Researcher: The target is a VbhA domain-containing antitoxin protein from Paenibacillus: MAVKKTLKTEARSISAPRYALDELETHAKELFEVRAEVLAGAMYGADGELFTVTEVKERIQQFMKAKVD

The starting design is a nanobody: QVQLVESGGGLVQAGGSLRLSCAASERISDFVYTGWFRQAPGKEREFVAAISMSGSKTDYADSVKGRFTISRDNNKNTISLQMNSLKPEDTAVYYCAASDDIYARGREELYDHWGQGTQVTVSS

Computed backbone of the complex, before any changes:
């Protein structure tokens, strides 16, 4: 079966820019292909004030999976 | 550090096509923007095309709209530039670039990672 590799440049991951949610919301469609309301829903209750784009992308993906009928 | 390597450049006659590729040492879908810039001899480097993290937003310089198409292949971890209907004024060194800035789009100063370039020469 597949062997997972998790090697990434740690310095880039740690230093990735962080943004406030209201700033990311104005770019939600452009960056994540979702409406701002979806981004707000995905980030509801998230700890902290500033987020990397990758953190938000992952939470949106989780949120969209959890939206089951 | 991030490494970007361009390929696919060469000599082509006007009206012809070329496809450039850019391979990255890190996952290309983790950059907020990736794109292509070019520099002709004696001119400033200029924007050609960019694609967003999701792949849903593409931007093009007016001079290449309708002729060039940027695309991304997450399996090969590359971005590509399909260049059709080439003109002599497209002759330049083409650079792949990447940014973590949500405002980058076609703004060269917001791109922090650059390849070494590949030459495209379009003969008349």
């Amino acid at each position: 079966m597949a062997v997972k590799k998790t090697l990434k440049t740690e310095a880039r991951s740690i230093s990735a820019p962080r943004y406030a949610l209201d700033e990311l919301e104005t770019h939600a469609k452009e960056l994540f292909e979702v409406r701002a309301e979806v981004l707000a829903g995905a980030m509801y209750g998230a700890d902290g004030e500033l987020f990397t784009v990758t953190e938000v992308k992952e939470r949106i993906q989780q949120f969209m999976k959890a939206k089951v009928d | 550090q991030v490494q970007l390597v361009e390929s696919g450049g060469g000599l082509v006659q006007a009206g012809g096509s070329l496809r450039l590729s850019c391979a990255a040492s890190e996952r290309i879908s983790d950059f907020v923007y990736t794109g292509w810039f070019r520099q002709a001899p004696g001119k400033e480097r200029e924007f050609v095309a960019a694609i967003s993290m999701s792949g849903s937003k593409t931007d093009y310089a007016d001079s290449v709209k309708g002729r060039f198409t940027i695309s991304r292949d997450n399996n090969k971890n590359t971005i590509s530039l399909q260049m059709n209907s080439l003109k002599p004024e497209d002759t330049a060194v083409y650079y792949c670039a990447a940014s973590d800035d949500i405002y980058a789009r076609g703004r060269e100063e917001l791109y922090d990672h650059w390849g070494q370039g590949t030459q495209v020469t379009v003969s008349s």

How does it sit?

Modeller: Numbering is sequential along each chain, without antibody conventions. Binder Y33, S52, K57 and R105 gather around target E30. In CDR3, binder D100 and I102 form backbone hydrogen bonds to target Y19, while binder Y103 meets target E23 and H27. These structures, and every verdict on binding, are computed rather than measured.

Researcher: Give me a call on S to Y at position 56 with K to T at 57: keep, cut, or indifferent?

Modeller: Keep; predicted binding improves, making this mutant the incumbent. In CDR2, tyrosine retains serine's contact with target E33 and also reaches K29, while threonine rests against target E30 as lysine did. The ring's extra surface may help, though neither substitution is tested alone.

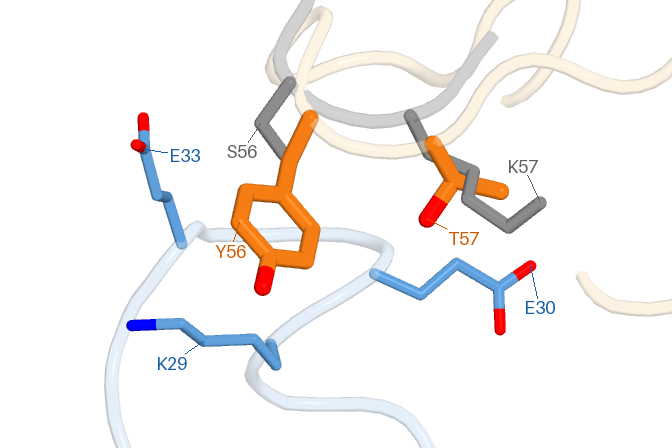
Binder S56 to Y and K57 to T, with old side chains gray, new ones orange, and target K29, E30 and E33 blue. Only one of the repeated predictions is pictured each time, with dashes for its possible hydrogen bonds; the text counts only contacts that most of the models share.

Researcher: Does binding survive T to A at position 57 and I to F at 102 intact?

Modeller: No, it is predicted to weaken sharply. Threonine lay against target E30, and isoleucine among target Y19, E23, H27 and L31. Phenylalanine might crowd that site, but the mutant cannot be placed reliably, so this is conjecture.

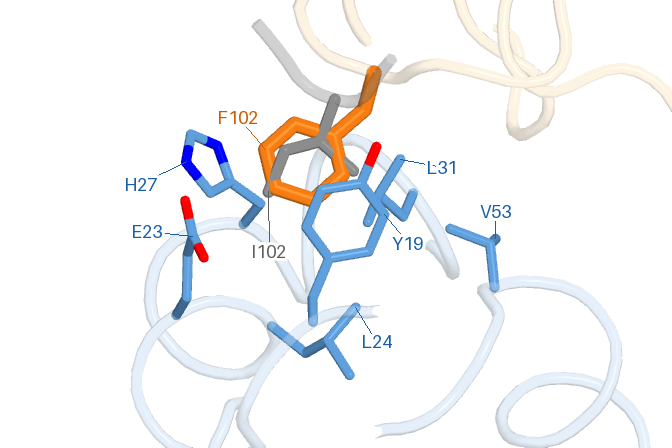
Binder I102 to F, with target Y19, E23, H27 and L31.

Researcher: With Y to E at position 33 and R to K at 105, does the binder hold on any differently?

Modeller: Yes, its modelled hold weakens. Lysine forms a salt bridge with target E30, which arginine only grazed, but CDR1 loses tyrosine's hydrogen bond and packing there. The new glutamate finds no stable partner and may be repelled by that acidic residue.

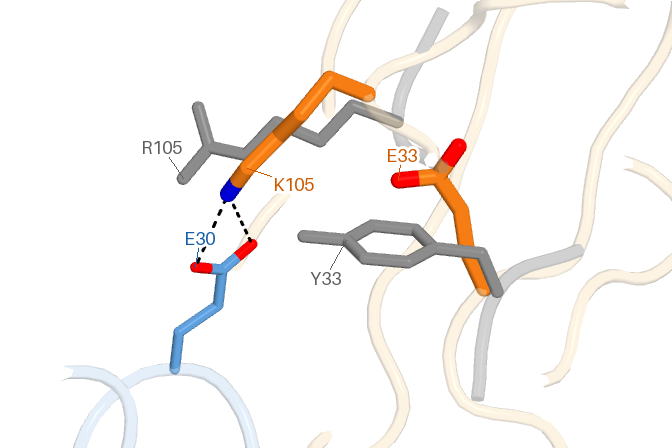
Binder Y33 to E and R105 to K, with target E30.

Researcher: Could S to D at position 54 and Y to F at 56 cost the binder some grip?

Modeller: Yes, the predicted grip loosens. Aspartate gains a salt bridge to target K57, but hydrogen bonds to the target backbone at E30 and L31 disappear. The ring at 56 trades target K29 for F32. The new charge pair apparently cannot offset the losses.

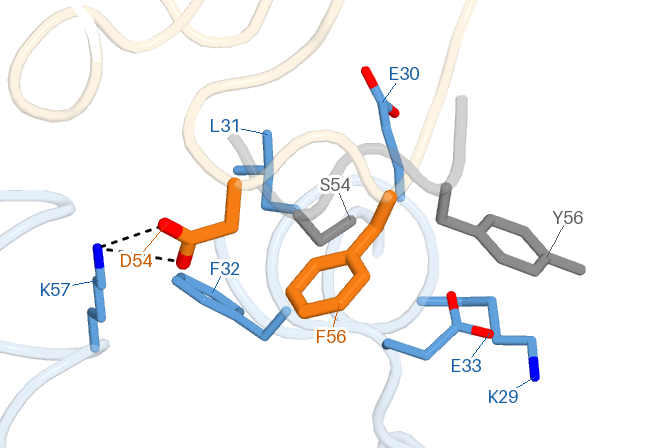
Binder S54 to D and Y56 to F, with target K29, E30, F32 and K57.

Researcher: Keep or cut F to L at position 31 with M to I at 53?

Modeller: Keep; computed binding improves, and this becomes the incumbent. Leucine gives up phenylalanine's contact with target R12. Isoleucine sits against target L31 and V53, where methionine met V53 and K57. A branched hydrophobic side chain plausibly suits that nonpolar pair, although either substitution could be responsible.

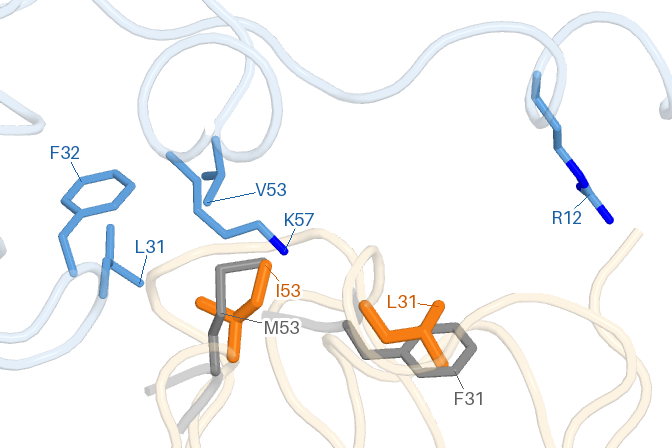
Binder F31 to L and M53 to I, with target R12, L31, V53 and K57.

Researcher: Does binding survive S to V at position 29 and D to F at 30?

Modeller: No, it weakens greatly in the prediction. Binder position 29 loses its backbone hydrogen bond to target K57. Phenylalanine settles against target T54, which aspartate only brushed, and the binder shifts. Two hydrophobic replacements may suit this polar edge poorly.

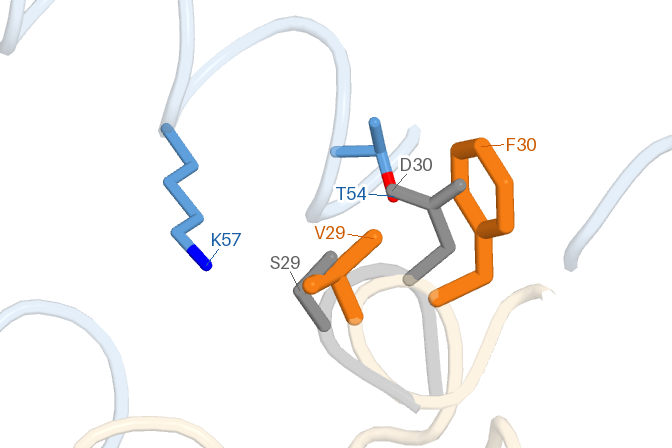
Binder S29 to V and D30 to F, with target T54 and K57.

Researcher: If we swap in Y to N at position 33 and D to F at 101, does the hold change?

Modeller: Yes, the expected hold is far weaker, and no dependable arrangement emerges. Aspartate only skimmed target Y19, whereas tyrosine hydrogen-bonded to target E30. Asparagine may be too short to replace it.

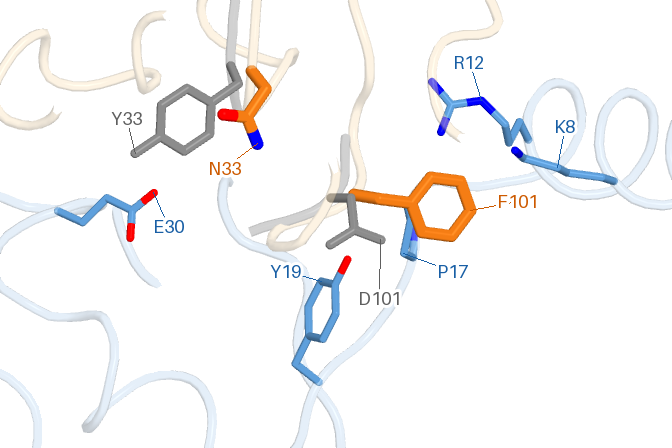
Binder Y33 to N and D101 to F, with target P17, Y19 and E30.

Researcher: Could T to R at position 57, again with D to F at 101, cost some grip?

Modeller: Yes, the modelled grip loosens. Arginine keeps threonine's contact with target E30, phenylalanine reaches target P17, and binder R105 gains a salt bridge. Binder I102 loses touch with target L24, but the contacts offer no clear explanation.

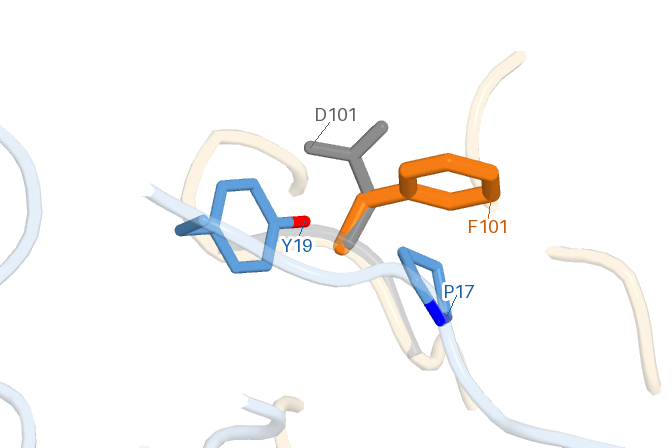
Binder D101 to F, with target P17 and Y19.

Researcher: What is your call on S to H at position 54 with Y to N at 56?

Modeller: Cut; predicted binding is much worse. Histidine lies against target F32 and E33 without serine's hydrogen bond. Asparagine bonds to the target backbone at K29 and E30, yet binder Y33 and S52 lose packing against target E30. Extra hydrogen bonds seemingly cannot replace a close fit.

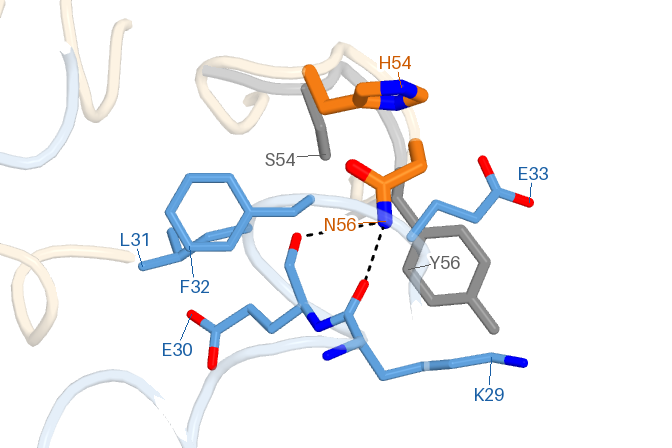
Binder S54 to H and Y56 to N, with target K29, E30, F32 and E33.

Researcher: Does binding come through Y to S at position 33 and T to L at 57 intact?

Modeller: No, computed binding falls steeply. Both original residues touched target E30; serine lacks tyrosine's reach, and leucine lacks threonine's hydroxyl. Either could matter, but the mutant's placement is too uncertain to tell.

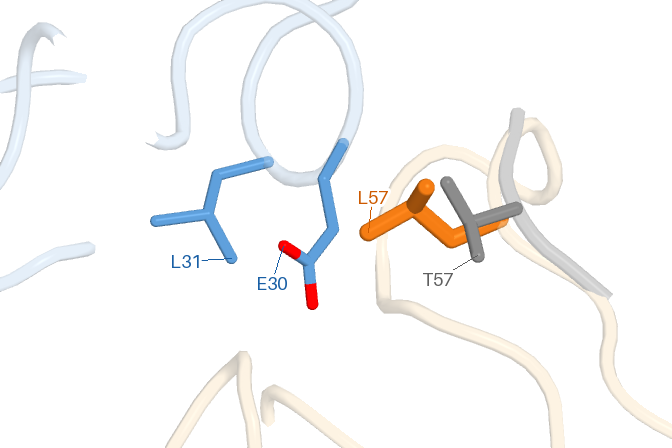
Binder T57 to L, laid onto the earlier design's pose, with target E30 and L31.

Researcher: With D to S at position 30 and Y to H at 103, is the hold any different?

Modeller: Yes, it is predicted to be far weaker. Binder position 30 remains marginal. Histidine preserves the hydrogen bond to target E23 but loses tyrosine's packing against E23 and H27, and binder I102 parts from target L24. The larger ring probably matters, though its effect is not isolated.

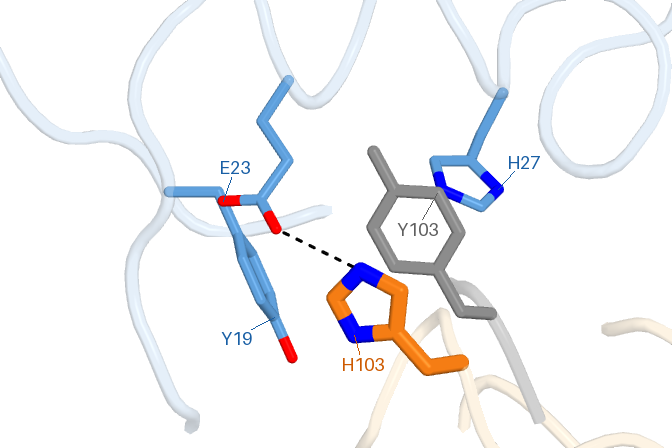
Binder Y103 to H, with target Y19, E23 and H27.

Researcher: Could Y to T at position 33 and T to Y at 57 cost some grip?

Modeller: Yes, the expected grip loosens severely. These residues both met target E30, and exchanging them leaves no trustworthy pose. Possibly one site is left underfilled and the other crowded.

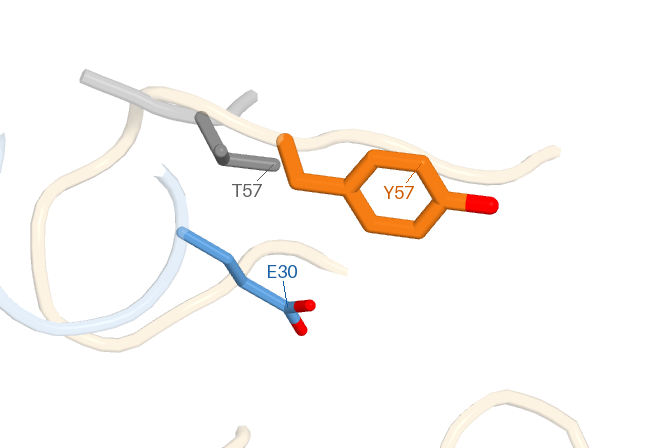
Binder T57 to Y, with target E30.

Researcher: Keep, cut, or indifferent on Y to F at position 33 with D to N at 100?

Modeller: Cut; modelled binding worsens greatly. Without tyrosine's hydroxyl, phenylalanine cannot hydrogen-bond to target E30 and scarcely reaches it. Asparagine stays against target P17, but the backbone hydrogen bond to Y19 goes. Each conservative substitution thus removes a polar link that may position the binder.

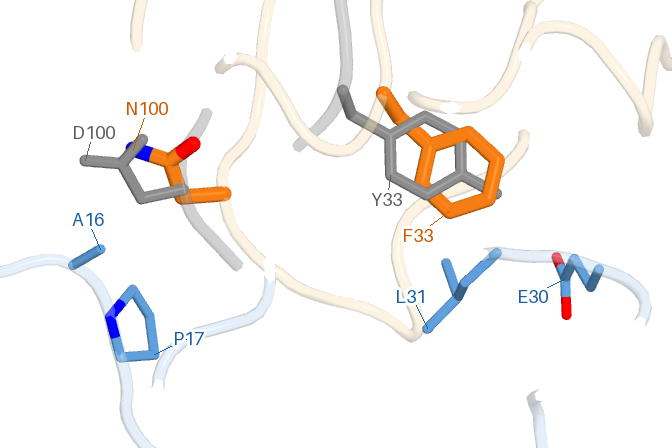
Binder Y33 to F and D100 to N, with target P17 and E30.

Researcher: Does binding survive Y to I at position 33 and R to Q at 105 intact?

Modeller: No, it is predicted to drop heavily, with no reliable structure to inspect. Isoleucine cannot supply tyrosine's hydrogen bond to target E30, and glutamine removes a nearby positive charge, perhaps leaving that glutamate poorly partnered.

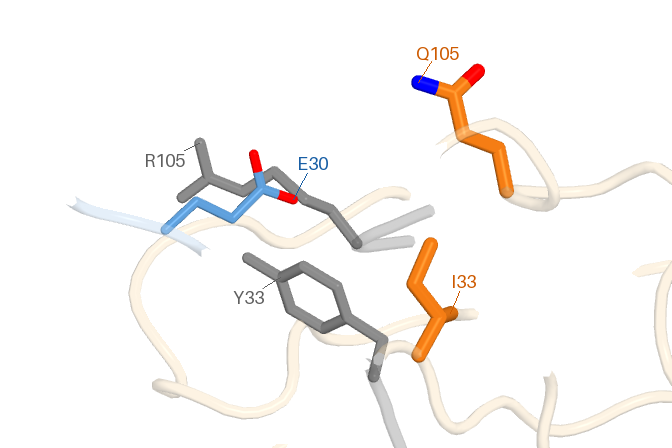
Binder Y33 to I and R105 to Q, with target E30.

Researcher: If we swap in Y to S at position 33 and I to M at 53, does the hold differ?

Modeller: Yes, the computed hold is much weaker. Serine loses tyrosine's contact with target E30, and methionine trades target L31 for K57. Earlier incumbents accommodated methionine, so I suspect mainly the missing tyrosine, though both may contribute.

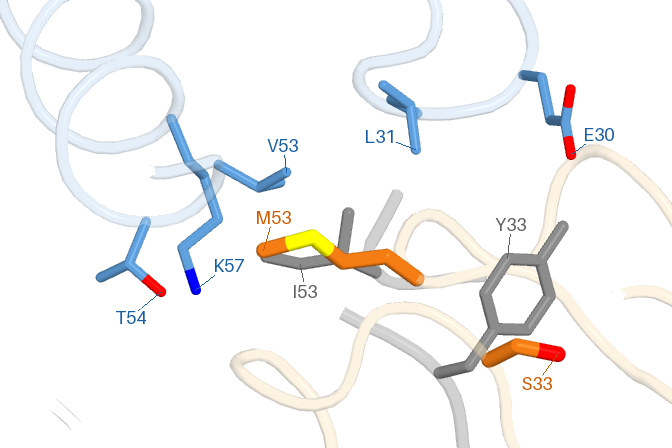
Binder Y33 to S and I53 to M, with target E30, L31, V53 and K57.

Researcher: Could S to L at position 54 and D to S at 101 cost some grip?

Modeller: No, the predicted grip tightens, and this mutant becomes the incumbent. Leucine gives up serine's hydrogen bond to the target E30 backbone and nestles against F32 and K57. Binder T57 now bonds to that backbone, binder Y56 moves from target K29 to F32, and binder position 101 still just grazes target Y19. Leucine may suit the aromatic ring and lysine's hydrocarbon stem, but removing aspartate's charge could also help.

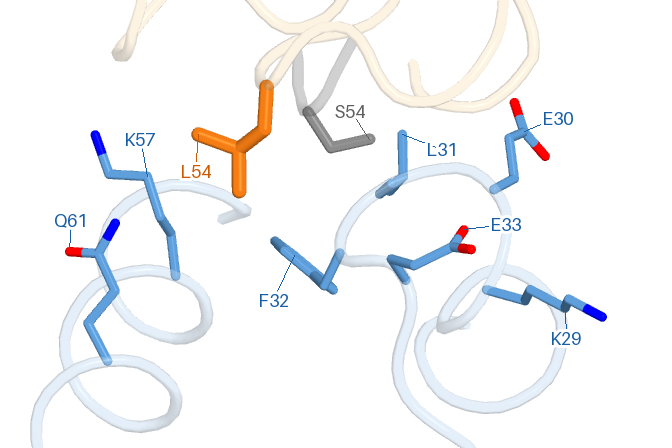
Binder S54 to L, with target E30, L31, F32 and K57.

Researcher: Which design is best overall?

Modeller: This incumbent, which carries L31, I53, L54, Y56, T57 and S101. Its interface is confidently modelled, and it is predicted to bind far better than the start: QVQLVESGGGLVQAGGSLRLSCAASERISDLVYTGWFRQAPGKEREFVAAISILGYTTDYADSVKGRFTISRDNNKNTISLQMNSLKPEDTAVYYCAASDSIYARGREELYDHWGQGTQVTVSS

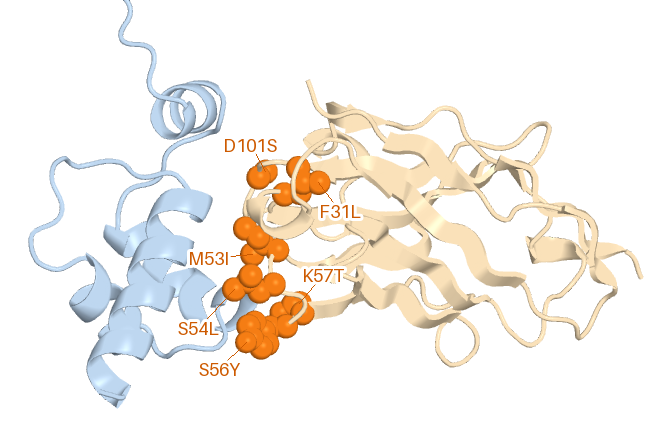
The final complex, with the target pale blue, the binder pale orange, and side chains that differ from the start as orange spheres.

Researcher: What does this target want from a binder?

Modeller: Substitutions came in pairs, so individual preferences are inferences. The predictions favor hydroxyl-bearing side chains around target E30: binder Y33 for its side chain, and S52 and T57 for its backbone. Next door, they favor aliphatic residues at binder 53 and 54 against target L31 and F32, with tyrosine at 56.

In CDR3, they favor keeping D100 and I102, whose backbones bond to target Y19, and Y103 against target E23 and H27. In CDR1, they favor polar S29 and D30 facing target K57.

They argue against replacing binder Y33, since every mutant that does so fares worse, and against phenylalanine at binder 30, 101 or 102. They also discourage gaining a salt bridge or hydrogen bond at the expense of the fit around target E30.